# Reading a minibinder interface on a CENP-V/GFA domain protein

The binder covers a patch of beta strands and adjoining loops on a CENP-V/GFA domain-containing protein from Lactobacillales. This surface mixes aliphatic and aromatic side chains with polar groups, and the 81-residue minibinder lays its third and fourth helices across it.

Target sequence: MNTYHCSCLCKAISFSVSLKNLSIEVCHCSMCRKMMGSSGFLGMECVGGITLTENAALHIYHSSDSGQRGFCQCCGTSLFYYFVPENKFFIPAGVIDDLPEEKVSMTAEIYYDNKPCYYEYVGETKKFTEADFQ

Starting binder sequence: GSEEEEKEILKQLEKIIEEKLSSEKVKEAFKELAKKMVKADDEEAYKLFQKFYKERKGEMSKQEHSVLLLVYIQLNTAKNQ

Here is the predicted structure of the unmutated complex.
Amino acid sequence: MNTYHCSCLCKAISFSVSLKNLSIEVCHCSMCRKMMGSSGFLGMECVGGITLTENAALHIYHSSDSGQRGFCQCCGTSLFYYFVPENKFFIPAGVIDDLPEEKVSMTAEIYYDNKPCYYEYVGETKKFTEADFQ
Amino acid sequence: GSEEEEKEILKQLEKIIEEKLSSEKVKEAFKELAKKMVKADDEEAYKLFQKFYKERKGEMSKQEHSVLLLVYIQLNTAKNQ
């Protein structure tokens, strides 16, 4: 099982994860778009939990009954989404420092009915809408 | 051994609880949960965490929910060290 090292922009937070696979799932829901600022959340699913190495600036925001979001209170970097009902952590691909980029693929887009017209990701993804999660 | 490791982990969790929470009633509830989770395997610890989270949803502030997750993350961190 491969361990990957993650950090925020200012390096005040660092942690390690094991990834389920090298696939990116993009979430276009309104919360993800706000948290990331301009696009969807390009998330990678962990196996098990996260292991904190440096956490002095870590802030966790209770964003809904089912979800909590970790970010750096010093530099603002979004670091994880935790989905409580399934015990799943999702990490933005961009904070994984040693990710083997050439082996990563974008495989799915969720909440696709909430994606705005002004961006599009290259390649073929399986597309899910809000109705697919009801 | 494993009992001494559990005591050290519990100490770490209780420190977070004392530092991050203000309600003594909530602190005691979190400490009781921490005692159970430290002794549990990974699957049972998650079930304890999730049950506590769901049962107290309307009784806890957003900040208290965030501290609960931090306690759970620290448990997993400490067990991996």

Every structure and binding outcome here comes from computation, and none from measurement. All mutations are in the binder, and each variant is compared with the parent sequence, meaning the best design so far.

## 1. p.Lys62Gln

Binder Lys62, in helix 4, rests against target His62. If we introduce glutamine, does binding go down?

Result: No, predicted binding goes up, and this becomes the parent sequence. Gln62 touches target Tyr61 and His62 and hydrogen-bonds to the latter's backbone, which may outweigh a lost bond between binder His65 and target Gln68.

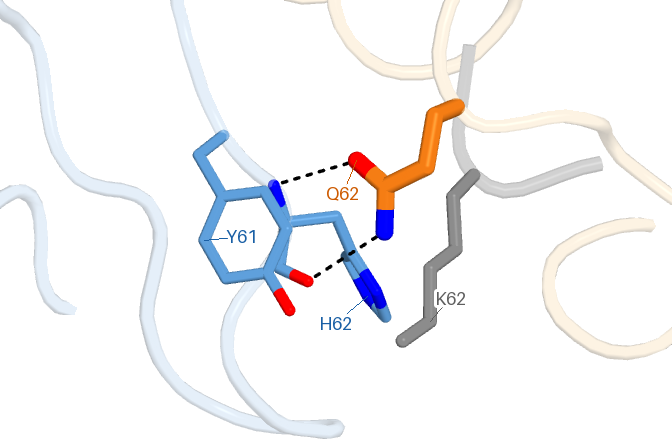
Binder p.Lys62Gln, with the old side chain gray, the new one orange, and target Tyr61 and His62 blue. These views use one predicted model apiece and draw its polar contacts as dashes; a bond that most other predictions lack is treated as absent in the text.

## 2. p.Leu69Arg

Binder Leu69, in helix 4, nestles among target Ile60, Gln68 and Tyr82. What does arginine do to affinity?

Result: It sharply reduces predicted affinity. No reliable bound arrangement emerges, plausibly because a long, charged side chain suits this largely nonpolar site poorly.

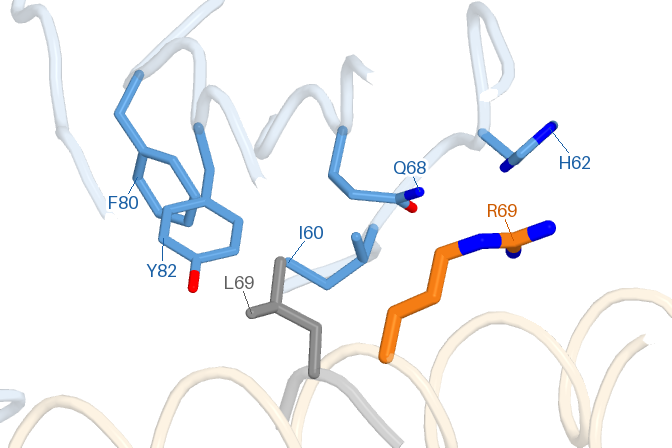
Binder p.Leu69Arg with target Ile60, His62, Gln68, Phe80 and Tyr82.

## 3. p.Gln62Thr and p.Leu70Ile

Binder Gln62 bonds to target His62, while binder Leu70 only grazes the surface around target Ile60. Should this pair count as a gain-of-binding variant?

Result: No, it loses predicted binding. Ile70 settles against target Ile60, but Thr62 seems too short to keep the backbone bond. Neither mutation's effect is isolated.

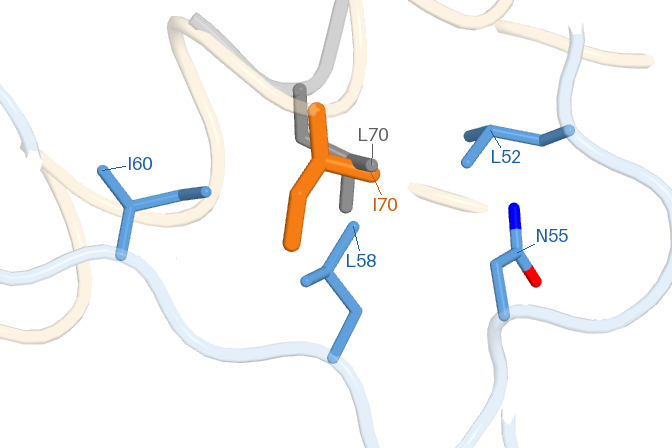
Binder p.Leu70Ile with target Leu52, Asn55, Leu58 and Ile60.

## 4. p.Leu69Ile and p.Thr77Asn

Binder Leu69 contacts target Ile60, Gln68 and Tyr82. Farther along helix 4, Thr77 touches target Thr51 and bonds to the Leu52 backbone. Is changing both a gain or a loss?

Result: A predicted gain, and both mutations carry forward. Ile69 keeps the same partners, while Asn77 bonds to the backbones of target Ile50 and Leu52. The amide's extra bond may help, as may new contacts from binder Phe49 and Tyr53.

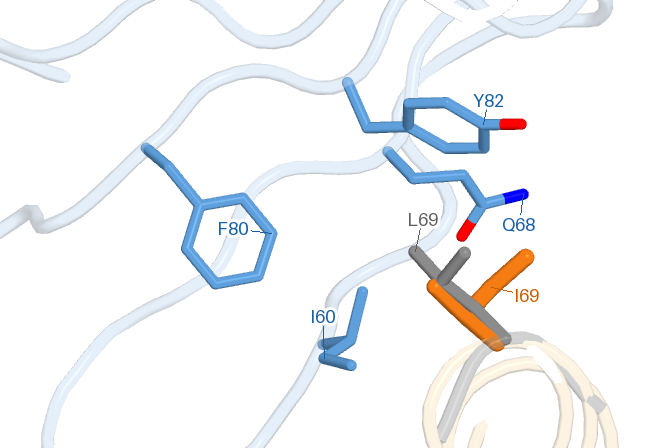
Binder p.Leu69Ile with target Ile60, Gln68, Phe80 and Tyr82.

## 5. p.Phe49Trp

Binder Phe49, in helix 3, lies against target Tyr82 and Val84. If we introduce tryptophan, does binding go down?

Result: Yes, predicted binding drops steeply. Trp49 keeps both partners, but binder Tyr53 loses its bond to target Gln68. The larger ring may crowd its neighbors, though the contacts hardly explain so large a loss.

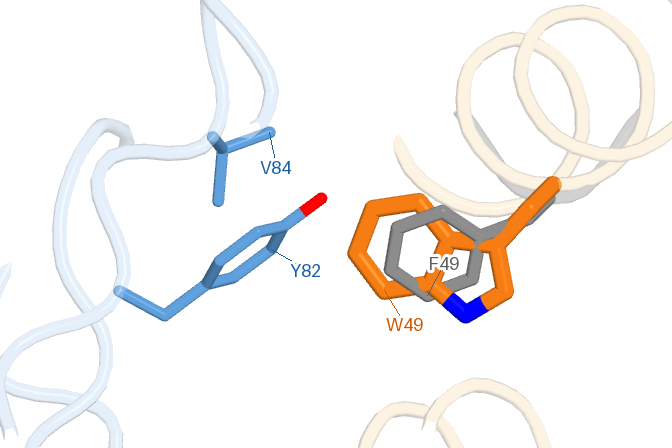
Binder p.Phe49Trp with target Tyr82 and Val84.

## 6. p.His65Asn and p.Ile69Ser

In helix 4, binder His65 leans on target His62, and binder Ile69 on target Ile60, Gln68 and Tyr82. What do these replacements do to affinity?

Result: They reduce computed affinity. Both new residues form hydrogen bonds, but the binder shifts and its Tyr46 loses two bonds to the target backbone. Polar contacts seem a poor substitute for the former packing.

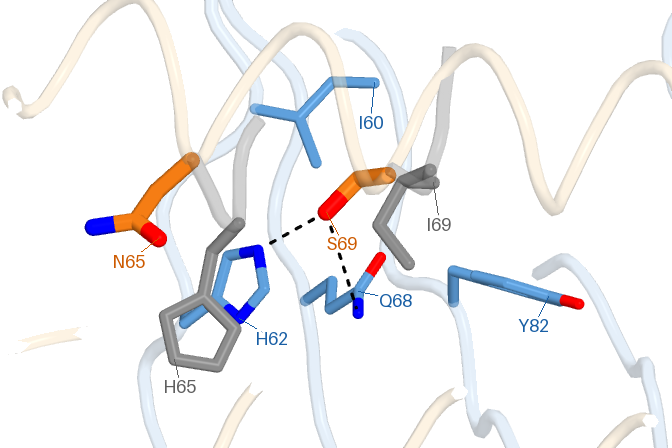
Binder p.Ile69Ser and p.His65Asn with target Ile60, His62, Gln68 and Tyr82.

## 7. p.Lys25Glu, p.Gln62Lys and p.Ile69Leu

Binder Lys25, in helix 2, has no lasting target contact. Binder Gln62 bonds to target His62, and binder Ile69 sits by target Ile60. Is this a gain-of-binding variant?

Result: No, predicted binding falls heavily. Glu25 makes no steady contact, Leu69 adds target Phe80, and Lys62 merely brushes target Tyr61. Losing glutamine's backbone bond probably contributes, though the three effects cannot be separated.

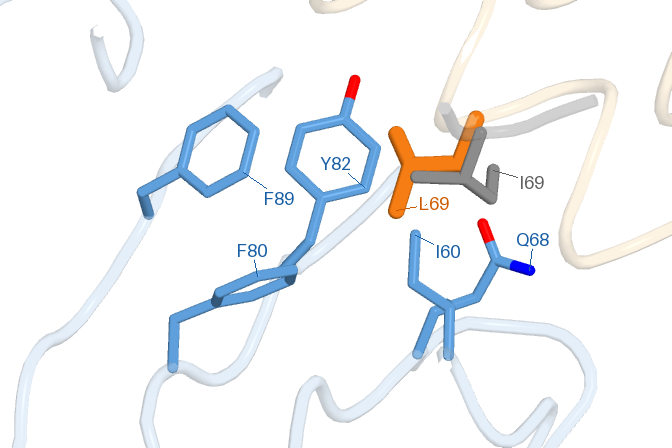
Binder p.Ile69Leu with target Ile60, Gln68, Phe80, Tyr82 and Phe89.

## 8. p.Tyr46Asn, p.Lys57Arg and p.Ile73Lys

In binder helix 3, Tyr46 bonds to the backbones of target Val84 and Pro85, and Lys57 forms a salt bridge with target Asp65. In helix 4, Ile73 meets target Ile50, Leu52 and Phe89. Would you expect a gain or a loss?

Result: A large predicted loss, with no dependable placement of the binder. Putting lysine's charge in a hydrophobic patch is one likely cause, and losing tyrosine's reach is another.

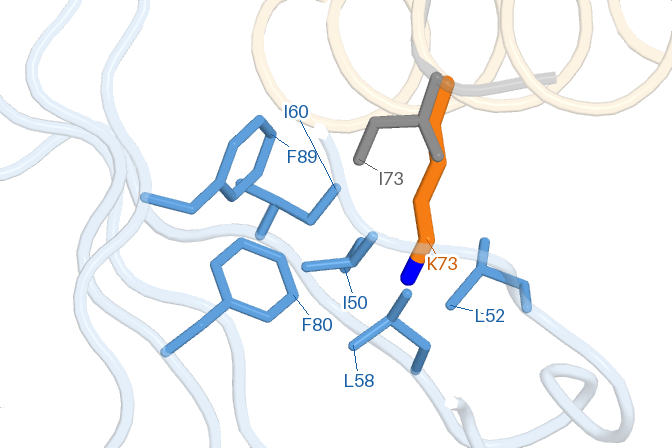
Binder p.Ile73Lys, overlaid on the parent's pose, with target Ile50, Leu52, Phe80 and Phe89.

## 9. p.Phe49Leu, p.Gln50Leu and p.Tyr72Glu

Binder Phe49 contacts target Tyr82 and Val84, its neighbor Gln50 skims target Val84 and Pro85, and Tyr72 in helix 4 bonds to target Asn87. If we replace all three, does binding go down?

Result: Yes, modelled binding drops greatly. Glu72 bonds to target Tyr82, but Leu49 loses steady contact and Leu50 adds little. Binder Tyr53 and Lys57 also lose polar interactions, suggesting that helix 3 sits less well.

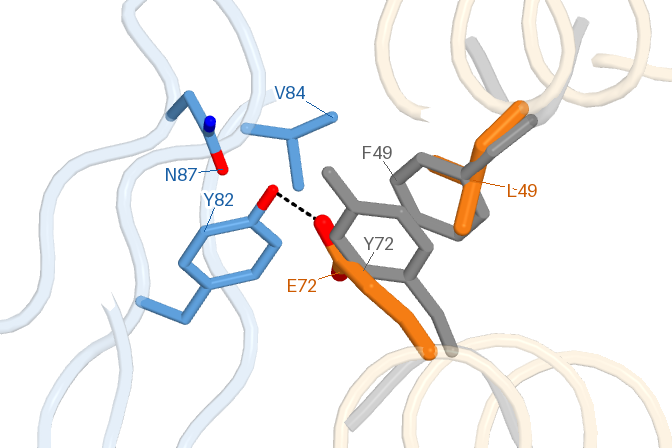
Binder p.Tyr72Glu and p.Phe49Leu with target Tyr82, Val84 and Asn87.

## 10. p.His65Leu, p.Ile69Leu and p.Asn77Thr

Binder His65 and Ile69 cover target His62 and Ile60 respectively, while binder Asn77 makes two bonds to the target backbone. What does this trio do to affinity?

Result: It lowers predicted affinity. Both leucines keep their predecessors' partners, but Thr77 lacks the bond to target Ile50. That absence, or the missing histidine ring, could be responsible.

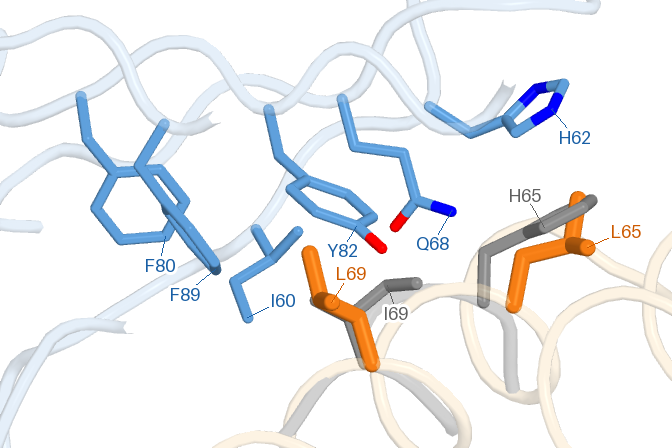
Binder p.Ile69Leu and p.His65Leu with target Ile60, His62, Gln68 and Tyr82.

## 11. p.His65Thr

Binder His65 lies against target His62. Should threonine here be considered a gain-of-binding variant?

Result: No, it loses computed binding. Thr65 touches the same residue, so the contacts leave the loss unexplained. Perhaps a flat ring covers target His62 better.

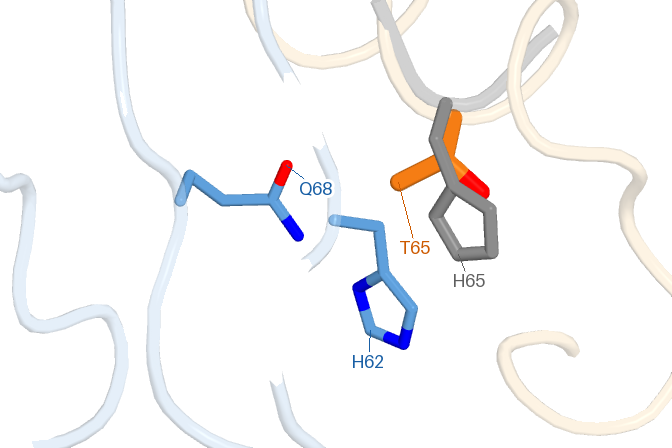
Binder p.His65Thr with target His62 and Gln68.

## 12. p.Gln50Tyr, p.Ser66Gly and p.Ile69Leu

Binder Gln50 scarcely reaches target Val84 and Pro85. In helix 4, Ser66 bonds to the backbone of target Ile60, a residue that binder Ile69 also touches. Is this combination a gain or a loss?

Result: A predicted gain, and all three mutations enter the parent sequence. Tyr50 rests on target Val84 and Pro85, Leu69 adds target Phe80, and Gly66 makes little contact. The added packing may outweigh hydrogen bonds lost at binder positions 53 and 66, but no single mutation can take the credit.

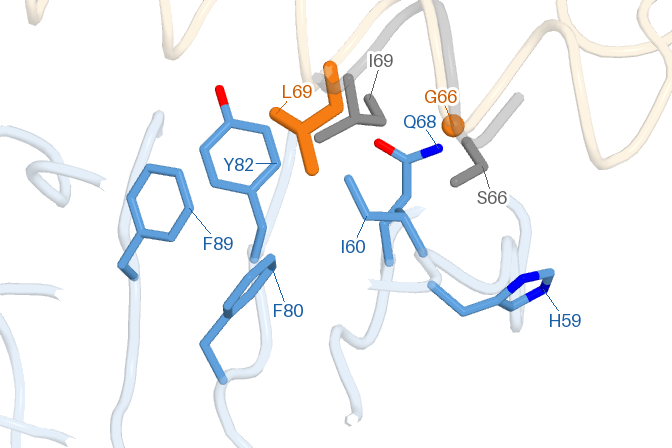
Binder p.Ile69Leu and p.Ser66Gly with target Ile60, Gln68, Phe80 and Tyr82.

## 13. p.Tyr72Ser and p.Gln81Ser

Binder Tyr72 bonds to target Asn87, and the binder's terminal Gln81 grazes target Thr51. If both become serine, does binding go down?

Result: No, predicted binding holds about steady, and the parent sequence stays. Neither serine keeps a lasting contact, suggesting that the original interactions contribute little.

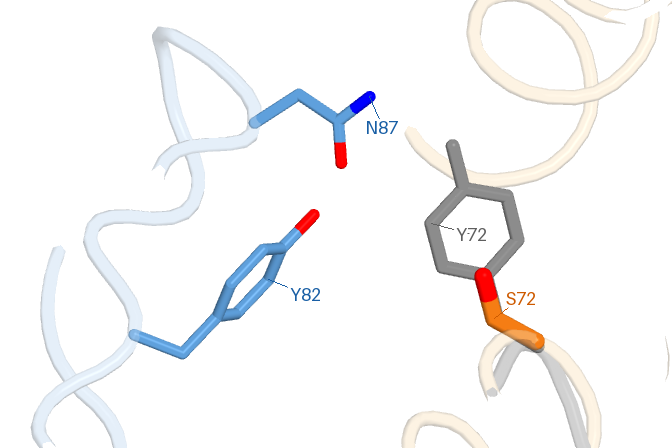
Binder p.Tyr72Ser with target Tyr82 and Asn87.

## 14. p.Leu69Asn

Binder Leu69 sits among target Ile60, Gln68, Phe80 and Tyr82. What does asparagine do to affinity?

Result: It greatly reduces expected affinity, and no trustworthy complex emerges. Asparagine is close to leucine in size, so polarity is the likely problem.

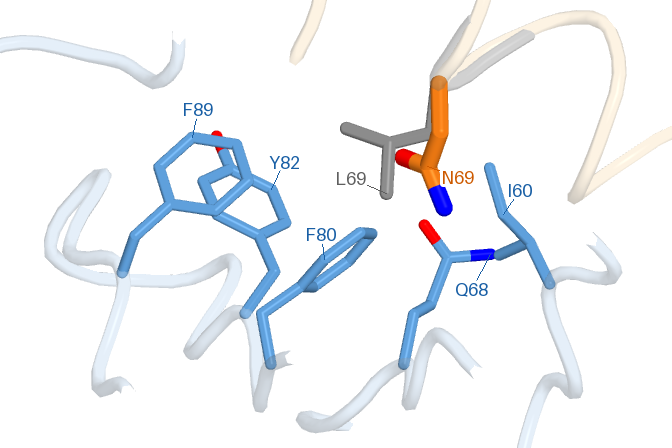
Binder p.Leu69Asn, overlaid on the parent's pose, with target Ile60, Gln68, Phe80 and Tyr82.

## 15. p.Gly66Ala

Binder Gly66 lightly brushes target Ile60 and Gln68. Does alanine make a gain-of-binding variant?

Result: No, the prediction is neutral, and glycine stays. Ala66 meets target Ile60, where its methyl group apparently fits without adding much.

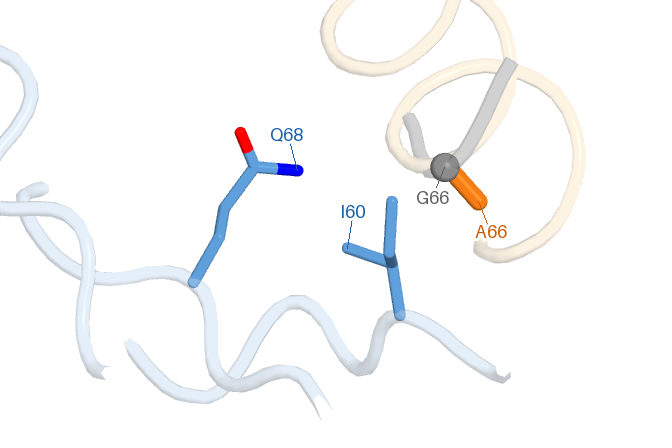
Binder p.Gly66Ala with target Ile60 and Gln68.

## 16. p.Phe49Tyr

Binder Phe49 leans on target Tyr82. In your view, is tyrosine a gain or a loss?

Result: Seemingly neither, as predicted binding is much the same, and phenylalanine stays. Tyr49 keeps the contact, presumably through the same six-membered ring.

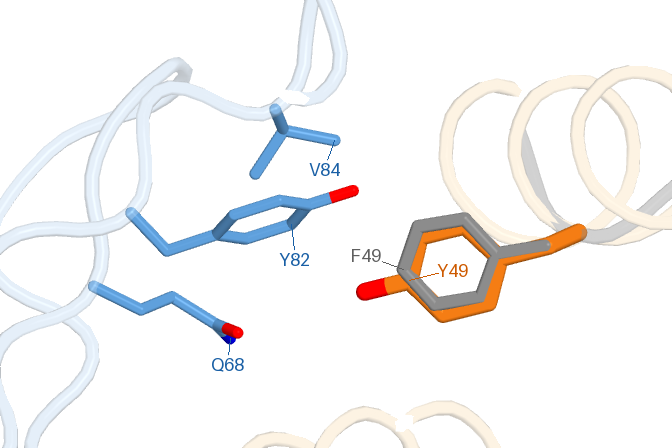
Binder p.Phe49Tyr with target Gln68, Tyr82 and Val84.

## 17. p.Tyr46His and p.Tyr72Asn

Binder Tyr46 bonds to the backbones of target Val84 and Pro85, and binder Tyr72 to target Asn87. If we replace both, does binding go down?

Result: Yes, predicted binding drops. His46 keeps both bonds and Asn72 makes only faint contact, while binder Phe49 leaves target Tyr82 and binder Asn77 loses its bond to target Ile50. Since position 72 tolerates serine, suspicion leans toward His46, though it is not tested alone.

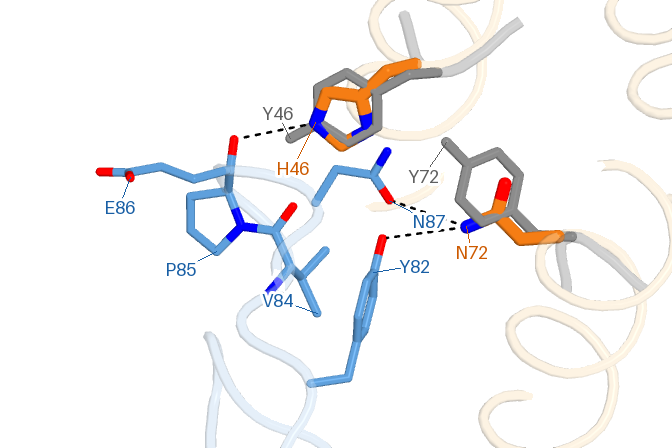
Binder p.Tyr46His and p.Tyr72Asn with target Tyr82, Val84, Pro85 and Asn87.

## The best design and what the target favors

Variant 12 ranks highest, with predicted binding far better than the start. It carries p.Gln50Tyr, p.Lys62Gln, p.Ser66Gly and p.Thr77Asn, with position 69 back at leucine.

Final binder sequence: GSEEEEKEILKQLEKIIEEKLSSEKVKEAFKELAKKMVKADDEEAYKLFYKFYKERKGEMSQQEHGVLLLVYIQLNNAKNQ

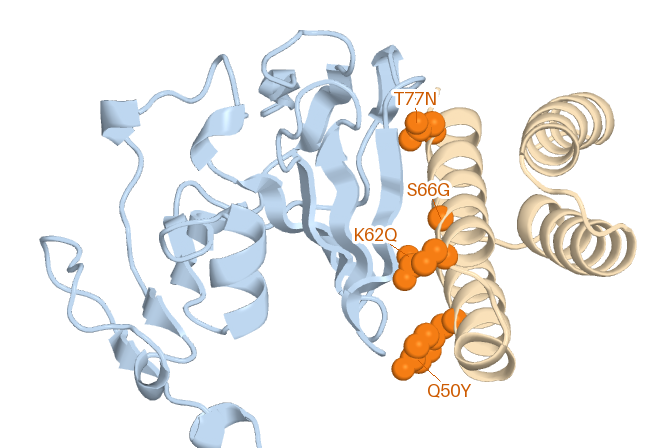
The whole final complex, with the target pale blue, the binder pale orange, and side chains that differ from the start as orange spheres.

The predictions favor a hydrophobic center on binder helix 4: leucine or isoleucine at 69 against target Ile60 and Tyr82, and probably isoleucine at 73 against target Ile50, Leu52 and Phe89. Around it, they favor histidine at 65 and amides that reach the target backbone, namely glutamine at 62 and, less certainly, asparagine at 77.

On binder helix 3, they favor aromatic rings: phenylalanine or tyrosine at 49, with tyrosines at 46, 50 and 53 around target Val84, although those three are not tested individually. Small residues suit binder position 66, and positions 72 and 81 tolerate serine. The changes to avoid are charged or polar side chains in the hydrophobic center, tryptophan at 49, and replacements that give up the backbone bond at 62 or the ring at 65.